The binder covered a largely helical surface of the target, a hemerythrin HHE cation binding domain-containing protein from Salinicoccus, where a nonpolar patch lay among charged side chains. All structures and effects on binding described here were computed, and none was tested in the laboratory.

Target sequence: MVGPALRKFDSHKAIHDAGLGGAKERIEGMRGLLEKKEYAHLAEEVDSFIEFVEGKIIVHADTEEEENGLYTVAVKNDPGLHDKVQHLIRDHDIMRIIAGKMKDEIRREDPDYQQLIDFANSVIIVNEIHSRDEEEALLEK

Starting minibinder sequence: SMRERNEANIRILREILRFAEEEGLPSIANLARAMIRDYEEENETGIPADFSDPAFLQIILSFLDDEISRHSRDPAAVAAYERLKRRMQ

Backbone model:
Amino acid sequence: MVGPALRKFDSHKAIHDAGLGGAKERIEGMRGLLEKKEYAHLAEEVDSFIEFVEGKIIVHADTEEEENGLYTVAVKNDPGLHDKVQHLIRDHDIMRIIAGKMKDEIRREDPDYQQLIDFANSVIIVNEIHSRDEEEALLEK
Amino acid sequence: SMRERNEANIRILREILRFAEEEGLPSIANLARAMIRDYEEENETGIPADFSDPAFLQIILSFLDDEISRHSRDPAAVAAYERLKRRMQ
């Protein structure tokens, strides 16, 4: 997820699970804050989630896509992986779009916090599918 | 030496592991275990650890910071984390 490229399945999974666990706990916190109508704290938690997505998930995604990143090297070594890598990049783009929607919504005068939680959960779902597919296609077991 | 460096990192990671177990952070605990295993295997075999880049220690600390920021309203958790940081210095 964050940091230098890893090639082993177990190493990549351990890093990814640590980041994802934190994100999932943030979503549960948002649900609790919404239920209690603690909107000031809820807004803070949403901002924290967006910051996490952009600073951890998307930065890692950028690293994988750049020259000498995991995806570029994988396709160079095995051109048959091109289509799978394009699908993985699409997952990254979907998460970028959702993060953008969350940033737009939280800036509104009266944000729809249920929608923000739904967007946050959607990022997690895309990331879980993405990570599973990435590990199966690109990483050593 | 490589062994001395790995043993120093393992000591830090064992503190992180104990903290993660006590505070109920299983994903961070699993990461700490994976890193410790990797360094121990490097000591035994000489094959460079997958987590050998020193940046990975900073990465697990960043994940701890993220988790503690979520519990910023719990002074006991914040104090426990500050004690952990001092012990790793």

At the outset, the binder's second helix laid Leu31 against target Ala14, Ile15 and Ala18. Its third helix placed Phe63 on target Ala18, Gly19 and Lys56, with Asp66 and Arg70 forming salt bridges nearby. Each trial altered the best design so far, called the template.

The first trial changed arginine 73 to asparagine, which was expected to improve binding. In a binder loop, the arginine had only grazed target His41 and Glu44, and the asparagine made no lasting contact. Elsewhere, binder Asp50 gained a hydrogen bond to the backbone of target Arg7, while Leu31 left target Ala18. The benefit may have been indirect, and Asn73 was kept.

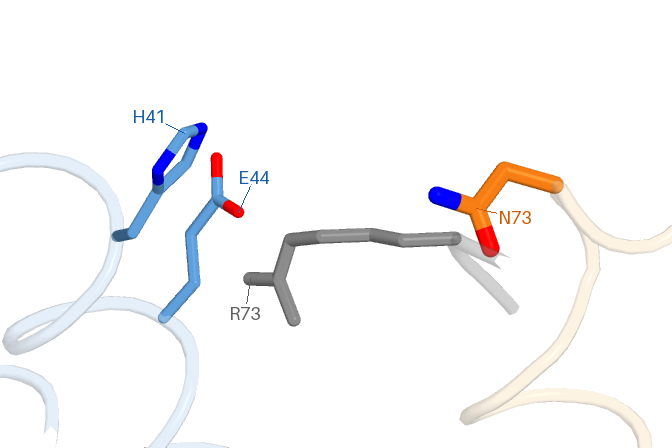
Arginine 73 to asparagine near target His41 and Glu44, with the old side chain gray, the new one orange and target residues blue. Dashes in these pictures mark polar contacts in a single prediction; the text counts only contacts that most of the models share.

Serine 27 to arginine and isoleucine 60 to leucine were tried together, and modeled binding rose. On the second helix, the serine had scarcely reached the target, whereas Arg27 packed against target Ala18 and Gly21 and formed a salt bridge with Glu25. Neither side chain at binder position 60 made steady contact. A long, positive side chain meeting an acid offered a plausible explanation, though the substitutions were not separated. Both entered the template.

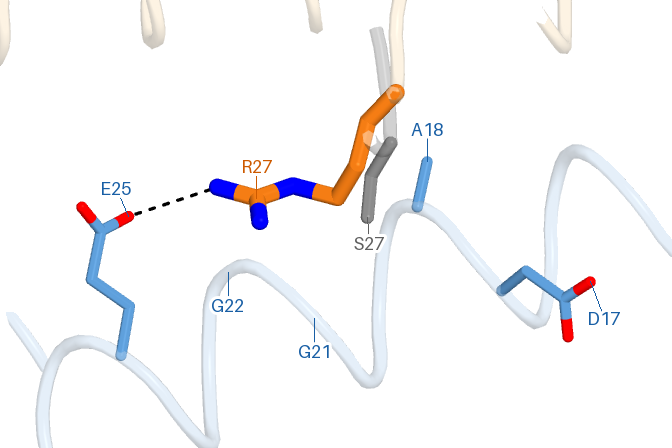
Serine 27 to arginine, with target Asp17, Ala18, Gly21, Gly22 and Glu25.

Carrying alanine 34 to serine and serine 62 to alanine, the binder was predicted to be far weaker than the template. Ala34 had lightly touched target Asp10, Ser11 and Ala14, and Ser62 had hydrogen-bonded to target Lys56. The variant could not be placed reliably on the target. Losing the hydroxyl at 62 or adding one at 34 could have been responsible, and neither was kept.

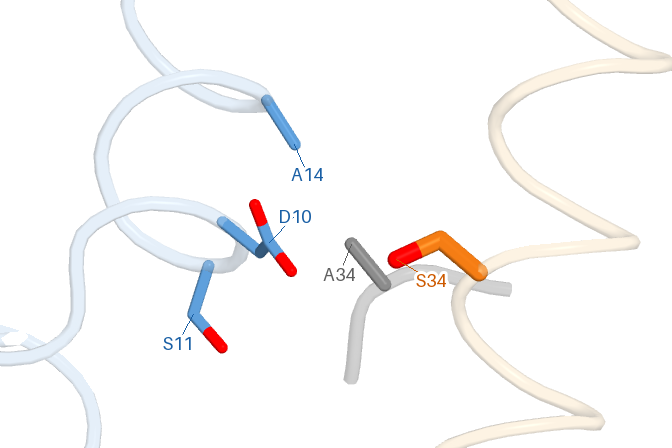
Alanine 34 to serine, with target Asp10, Ser11 and Ala14.

Introduced into the third helix, phenylalanine 56 to glutamate and isoleucine 59 to valine tightened predicted binding. Phe56 had no steady contact in this template, but Glu56 formed a salt bridge with target Lys8, and the smaller Val59 still packed on target Ile15. The binder also shifted, and its Glu41 lost a bridge to Lys8, so the gain could not be assigned to one contact. Both substitutions were retained.

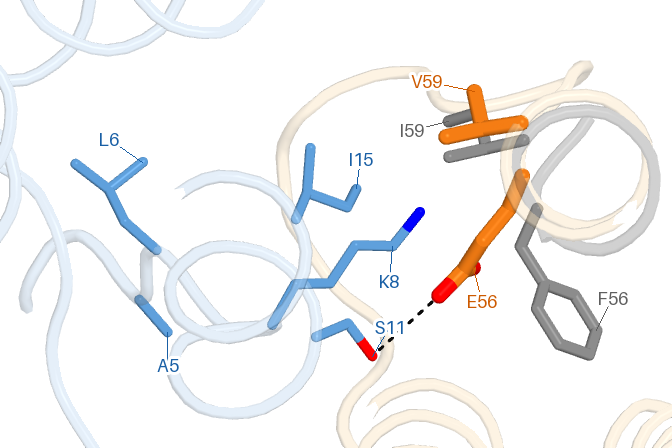
Phenylalanine 56 to glutamate and isoleucine 59 to valine, with target Ala5, Leu6, Lys8, Ser11 and Ile15.

In the glutamate 21 to glutamine variant, modeled recognition of the target was poorer than in the template. Neither side chain, on the binder's first helix, held a target contact. The binder moved, gaining and losing contacts around target Lys8 and Ser11, but these did not clearly explain the decline. Glu21 stayed.

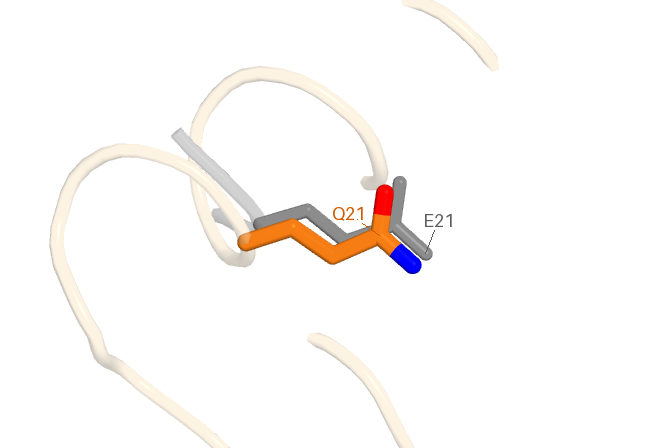
Glutamate 21 to glutamine, with no target residue close enough to draw.

Arginine 27 to serine, with glutamate 56 to valine, was expected to weaken binding greatly. The pair removed the side chains that bridged to target Glu25 and Lys8, and no dependable binding arrangement emerged. Earlier designs had managed without either charge, so the shifted binder may have come to rely on one or both. The template was unchanged.

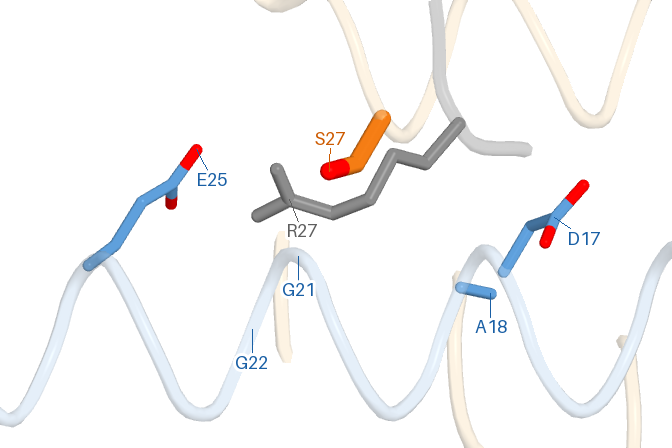
Arginine 27 to serine, with target Asp17, Ala18, Gly21, Gly22 and Glu25.

When aspartate 38 to methionine was tried, computed binding rose. On the second helix, Asp38 had hydrogen-bonded to target Ser11 but also pressed against the like-charged Asp10. The neutral, flexible methionine packed on target Arg7, and the binder shifted so that its Glu41 and Glu56 both formed salt bridges with that arginine. Relief of repulsion and the new pairings probably outweighed the lost hydrogen bonds. Met38 joined the template.

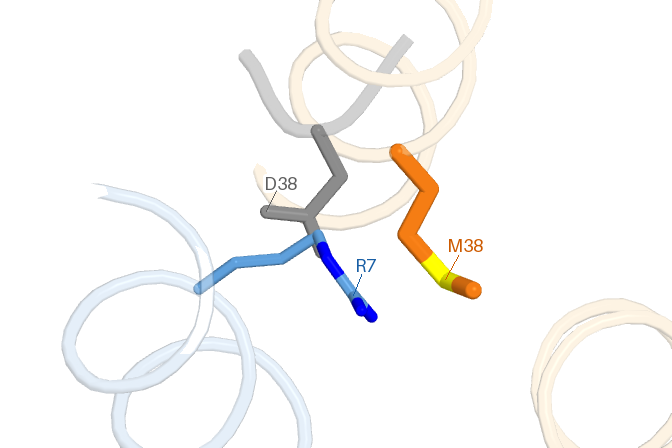
Aspartate 38 to methionine beside target Arg7, with the old binder laid onto the new pose.

With arginine 37 to glutamate and tyrosine 81 to isoleucine, the binder was predicted to be much weaker. Arg37 had formed a salt bridge with target Asp10, while Tyr81, on the fourth helix, had no steady target contact. The variant found no convincing position, leaving the two effects unresolved, and it was dropped.

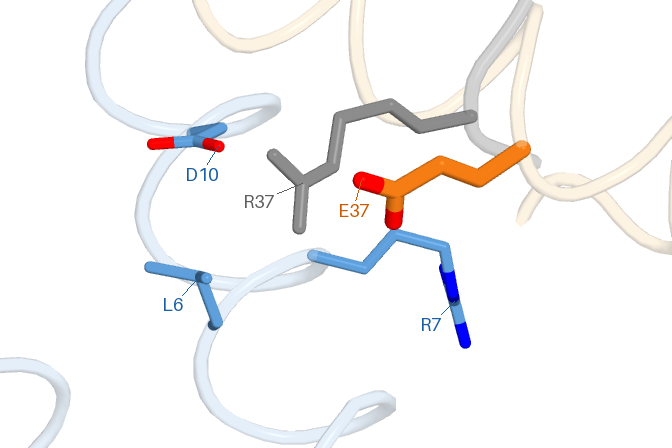
Arginine 37 to glutamate, with target Leu6, Arg7 and Asp10, the variant laid onto the earlier design's pose.

Asparagine 30 to serine, combined with arginine 37 to glutamate, left predicted binding about the same. Binder residue 30 brushed target Ala14 before and after. Glu37 packed against target Asp10, replacing the salt bridge with a meeting of like charges at surprisingly little apparent cost. The template stood.

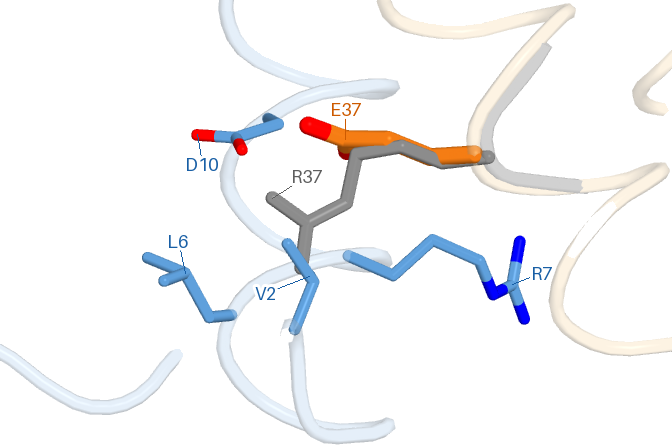
Arginine 37 to glutamate, with target Val2, Leu6, Arg7 and Asp10.

In the variant with only asparagine 30 to serine, modeled recognition was far poorer. The binder adopted a different pose, in which Ser30 packed against and hydrogen-bonded to target Asp118 and Asn121. New hydrogen bonds thus did not guarantee a better design, and the contacts did not reveal why this serine had been tolerated alongside Glu37. Asn30 was retained.

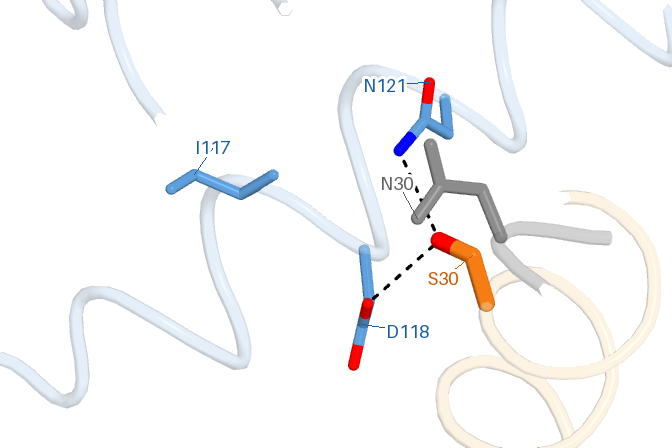
Asparagine 30 to serine, with target Ile117, Asp118 and Asn121, the old binder laid onto the new pose.

Leucine 60 to lysine was expected to weaken binding sharply. By now Leu60, on the third helix, packed on target Ser11 and Ile15, and the lysine variant had no reliable placement. Isoleucine and leucine had both been accommodated here, suggesting that a charge was poorly suited to lie against nonpolar Ile15. Leu60 stayed.

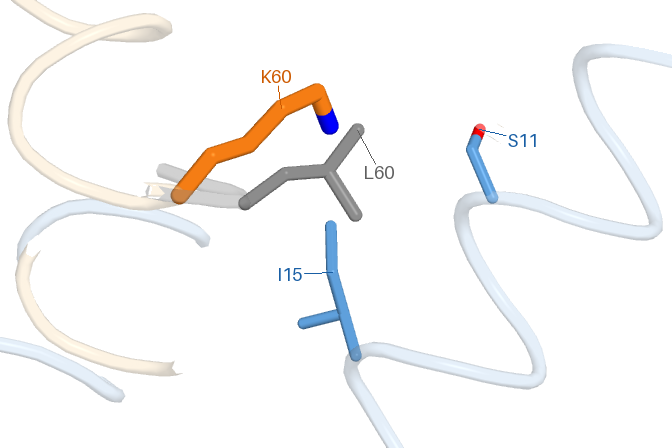
Leucine 60 to lysine, with target Ser11 and Ile15, the variant laid onto the earlier design's pose.

Arginine 37 to glutamate was then tried alone, and modeled binding held roughly steady. Glu37 gave up the bridge to target Asp10 and sat near that like charge, while packing on target Val2. The bridge therefore seemed dispensable, making the substitution of binder Tyr81 the likelier cause of the earlier collapse. The template did not change.

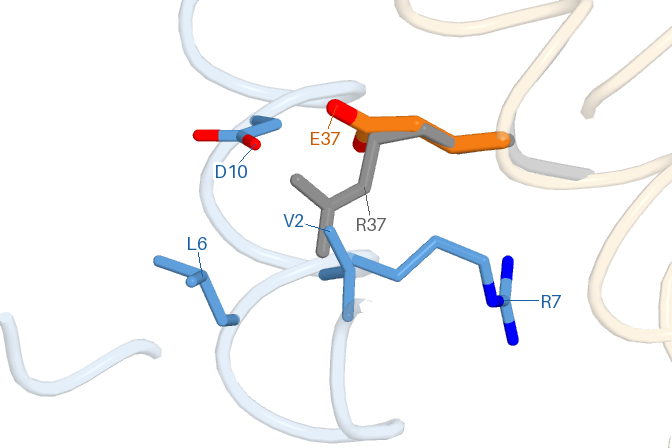
Arginine 37 to glutamate, with target Val2, Leu6, Arg7 and Asp10.

Carrying lysine 85 to arginine, the binder was predicted to be far weaker. Lys85 lay on the fourth helix without a steady target contact, yet this charge-preserving substitution left no credible bound arrangement. The contacts offered no explanation, and the lysine was kept.

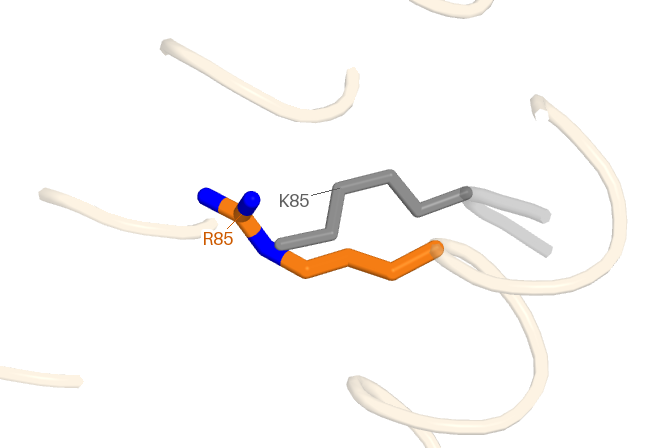
Lysine 85 to arginine, the variant laid onto the earlier design's pose, with no target residue close enough to draw.

Placed in the template, phenylalanine 51 to arginine roughly preserved predicted binding. Phe51 had packed on the target in the starting design, but by this stage neither it nor the arginine made lasting contact, which may explain the tolerance. The substitution was not adopted.

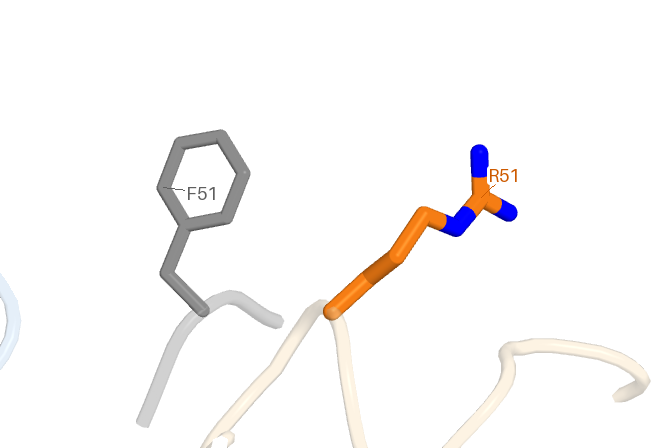
Phenylalanine 51 to arginine, the old binder laid onto the new pose, with no target residue close enough to draw.

In the variant with arginine 37 to glutamate and proline 54 to glutamate, modeled recognition improved. Glu37 again lay near target Asp10, and neither residue at binder position 54 held a target contact. Binder Leu31 regained target Ala18, while Glu56 traded its bridge to target Arg7 for a hydrogen bond to His12. Since Glu37 alone had changed little, the gain probably required Glu54, alone or in combination, perhaps through an effect on the start of the third helix. Both were carried forward.

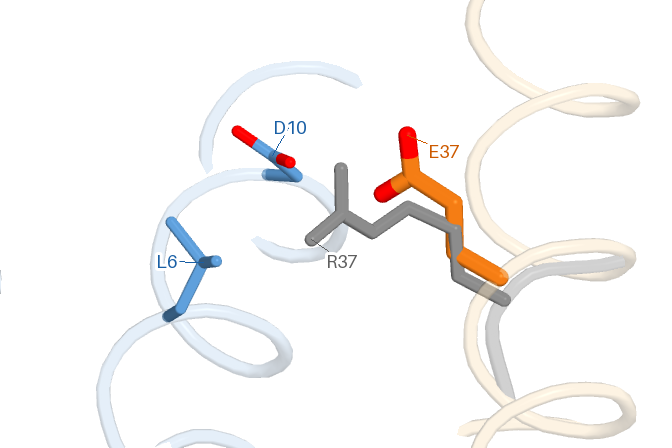
Arginine 37 to glutamate, with target Leu6 and Asp10.

Serine 62 to tyrosine, with glutamate 67 to tyrosine, was expected to weaken binding severely. Ser62 had hydrogen-bonded to target Lys56, and Glu67 had just reached target Ala18 and Gly22. With two bulky rings on the third helix, the binder could not be confidently positioned. Crowding or loss of the serine's hydrogen bond were possible causes, and both substitutions were discarded.

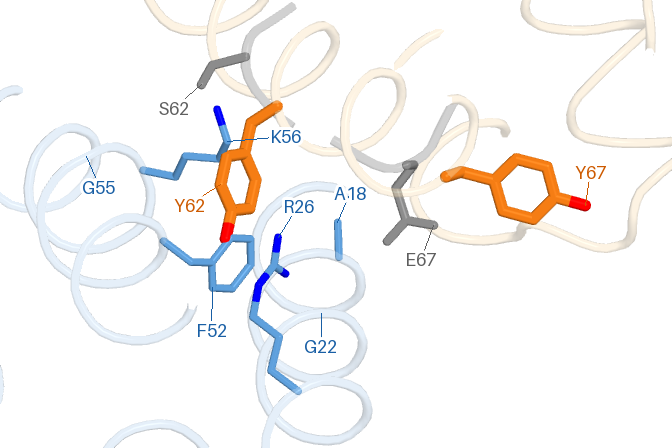
Serine 62 to tyrosine and glutamate 67 to tyrosine, with target Ala18, Gly22, Arg26, Phe52, Gly55 and Lys56, the variant laid onto the earlier design's pose.

The best design overall carried Arg27, Glu37, Met38, Glu54, Glu56, Val59, Leu60 and Asn73. It was predicted to bind far better than the starting design, with a confidently modeled interface.

Final minibinder sequence: SMRERNEANIRILREILRFAEEEGLPRIANLARAMIEMYEEENETGIPADFSDEAELQVLLSFLDDEISRHSNDPAAVAAYERLKRRMQ

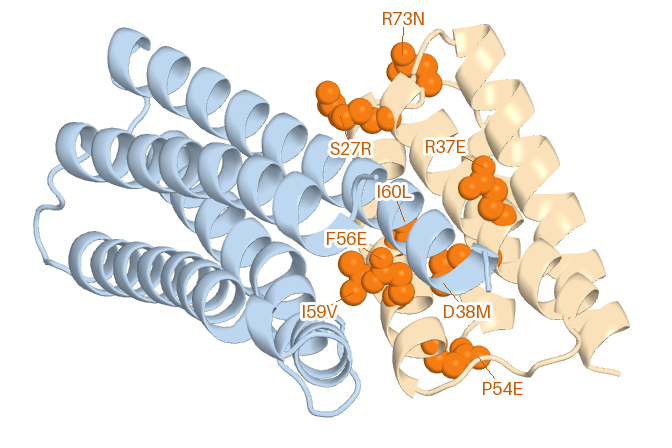
The final complex, with the target pale blue, the binder pale orange and side chains that differ from the start as orange spheres.

The predictions favored a nonpolar center, with binder Leu31 on target Ala14 and Ala18, Val59 and Leu60 on target Ile15, and Phe63 spanning target Ile15, Ala18, Gly19, Phe52, Lys56 and Ile57. At one end, they favored binder Arg27 and Arg70 opposite target Glu25, Asp66 opposite target Arg26, and the small, polar Ser62 beside target Lys56. At the other, they favored neutral Met38 and acidic Glu41 and Asp53 around target Arg7, with Glu56 hydrogen-bonding to target Ser11 and His12. Several of these residues were never varied, so their roles rested on modeled contacts alone.

The models argued against lysine at binder position 60, aspartate at 38, serine at 30 on its own, and removing Arg27 and Glu56 together. Both variants that replaced Ser62 also fared badly, although each carried a second substitution. Binder positions 37 and 51 appeared tolerant, whereas Glu21, Lys85 and probably Tyr81 were best left alone despite making no steady contact with the target.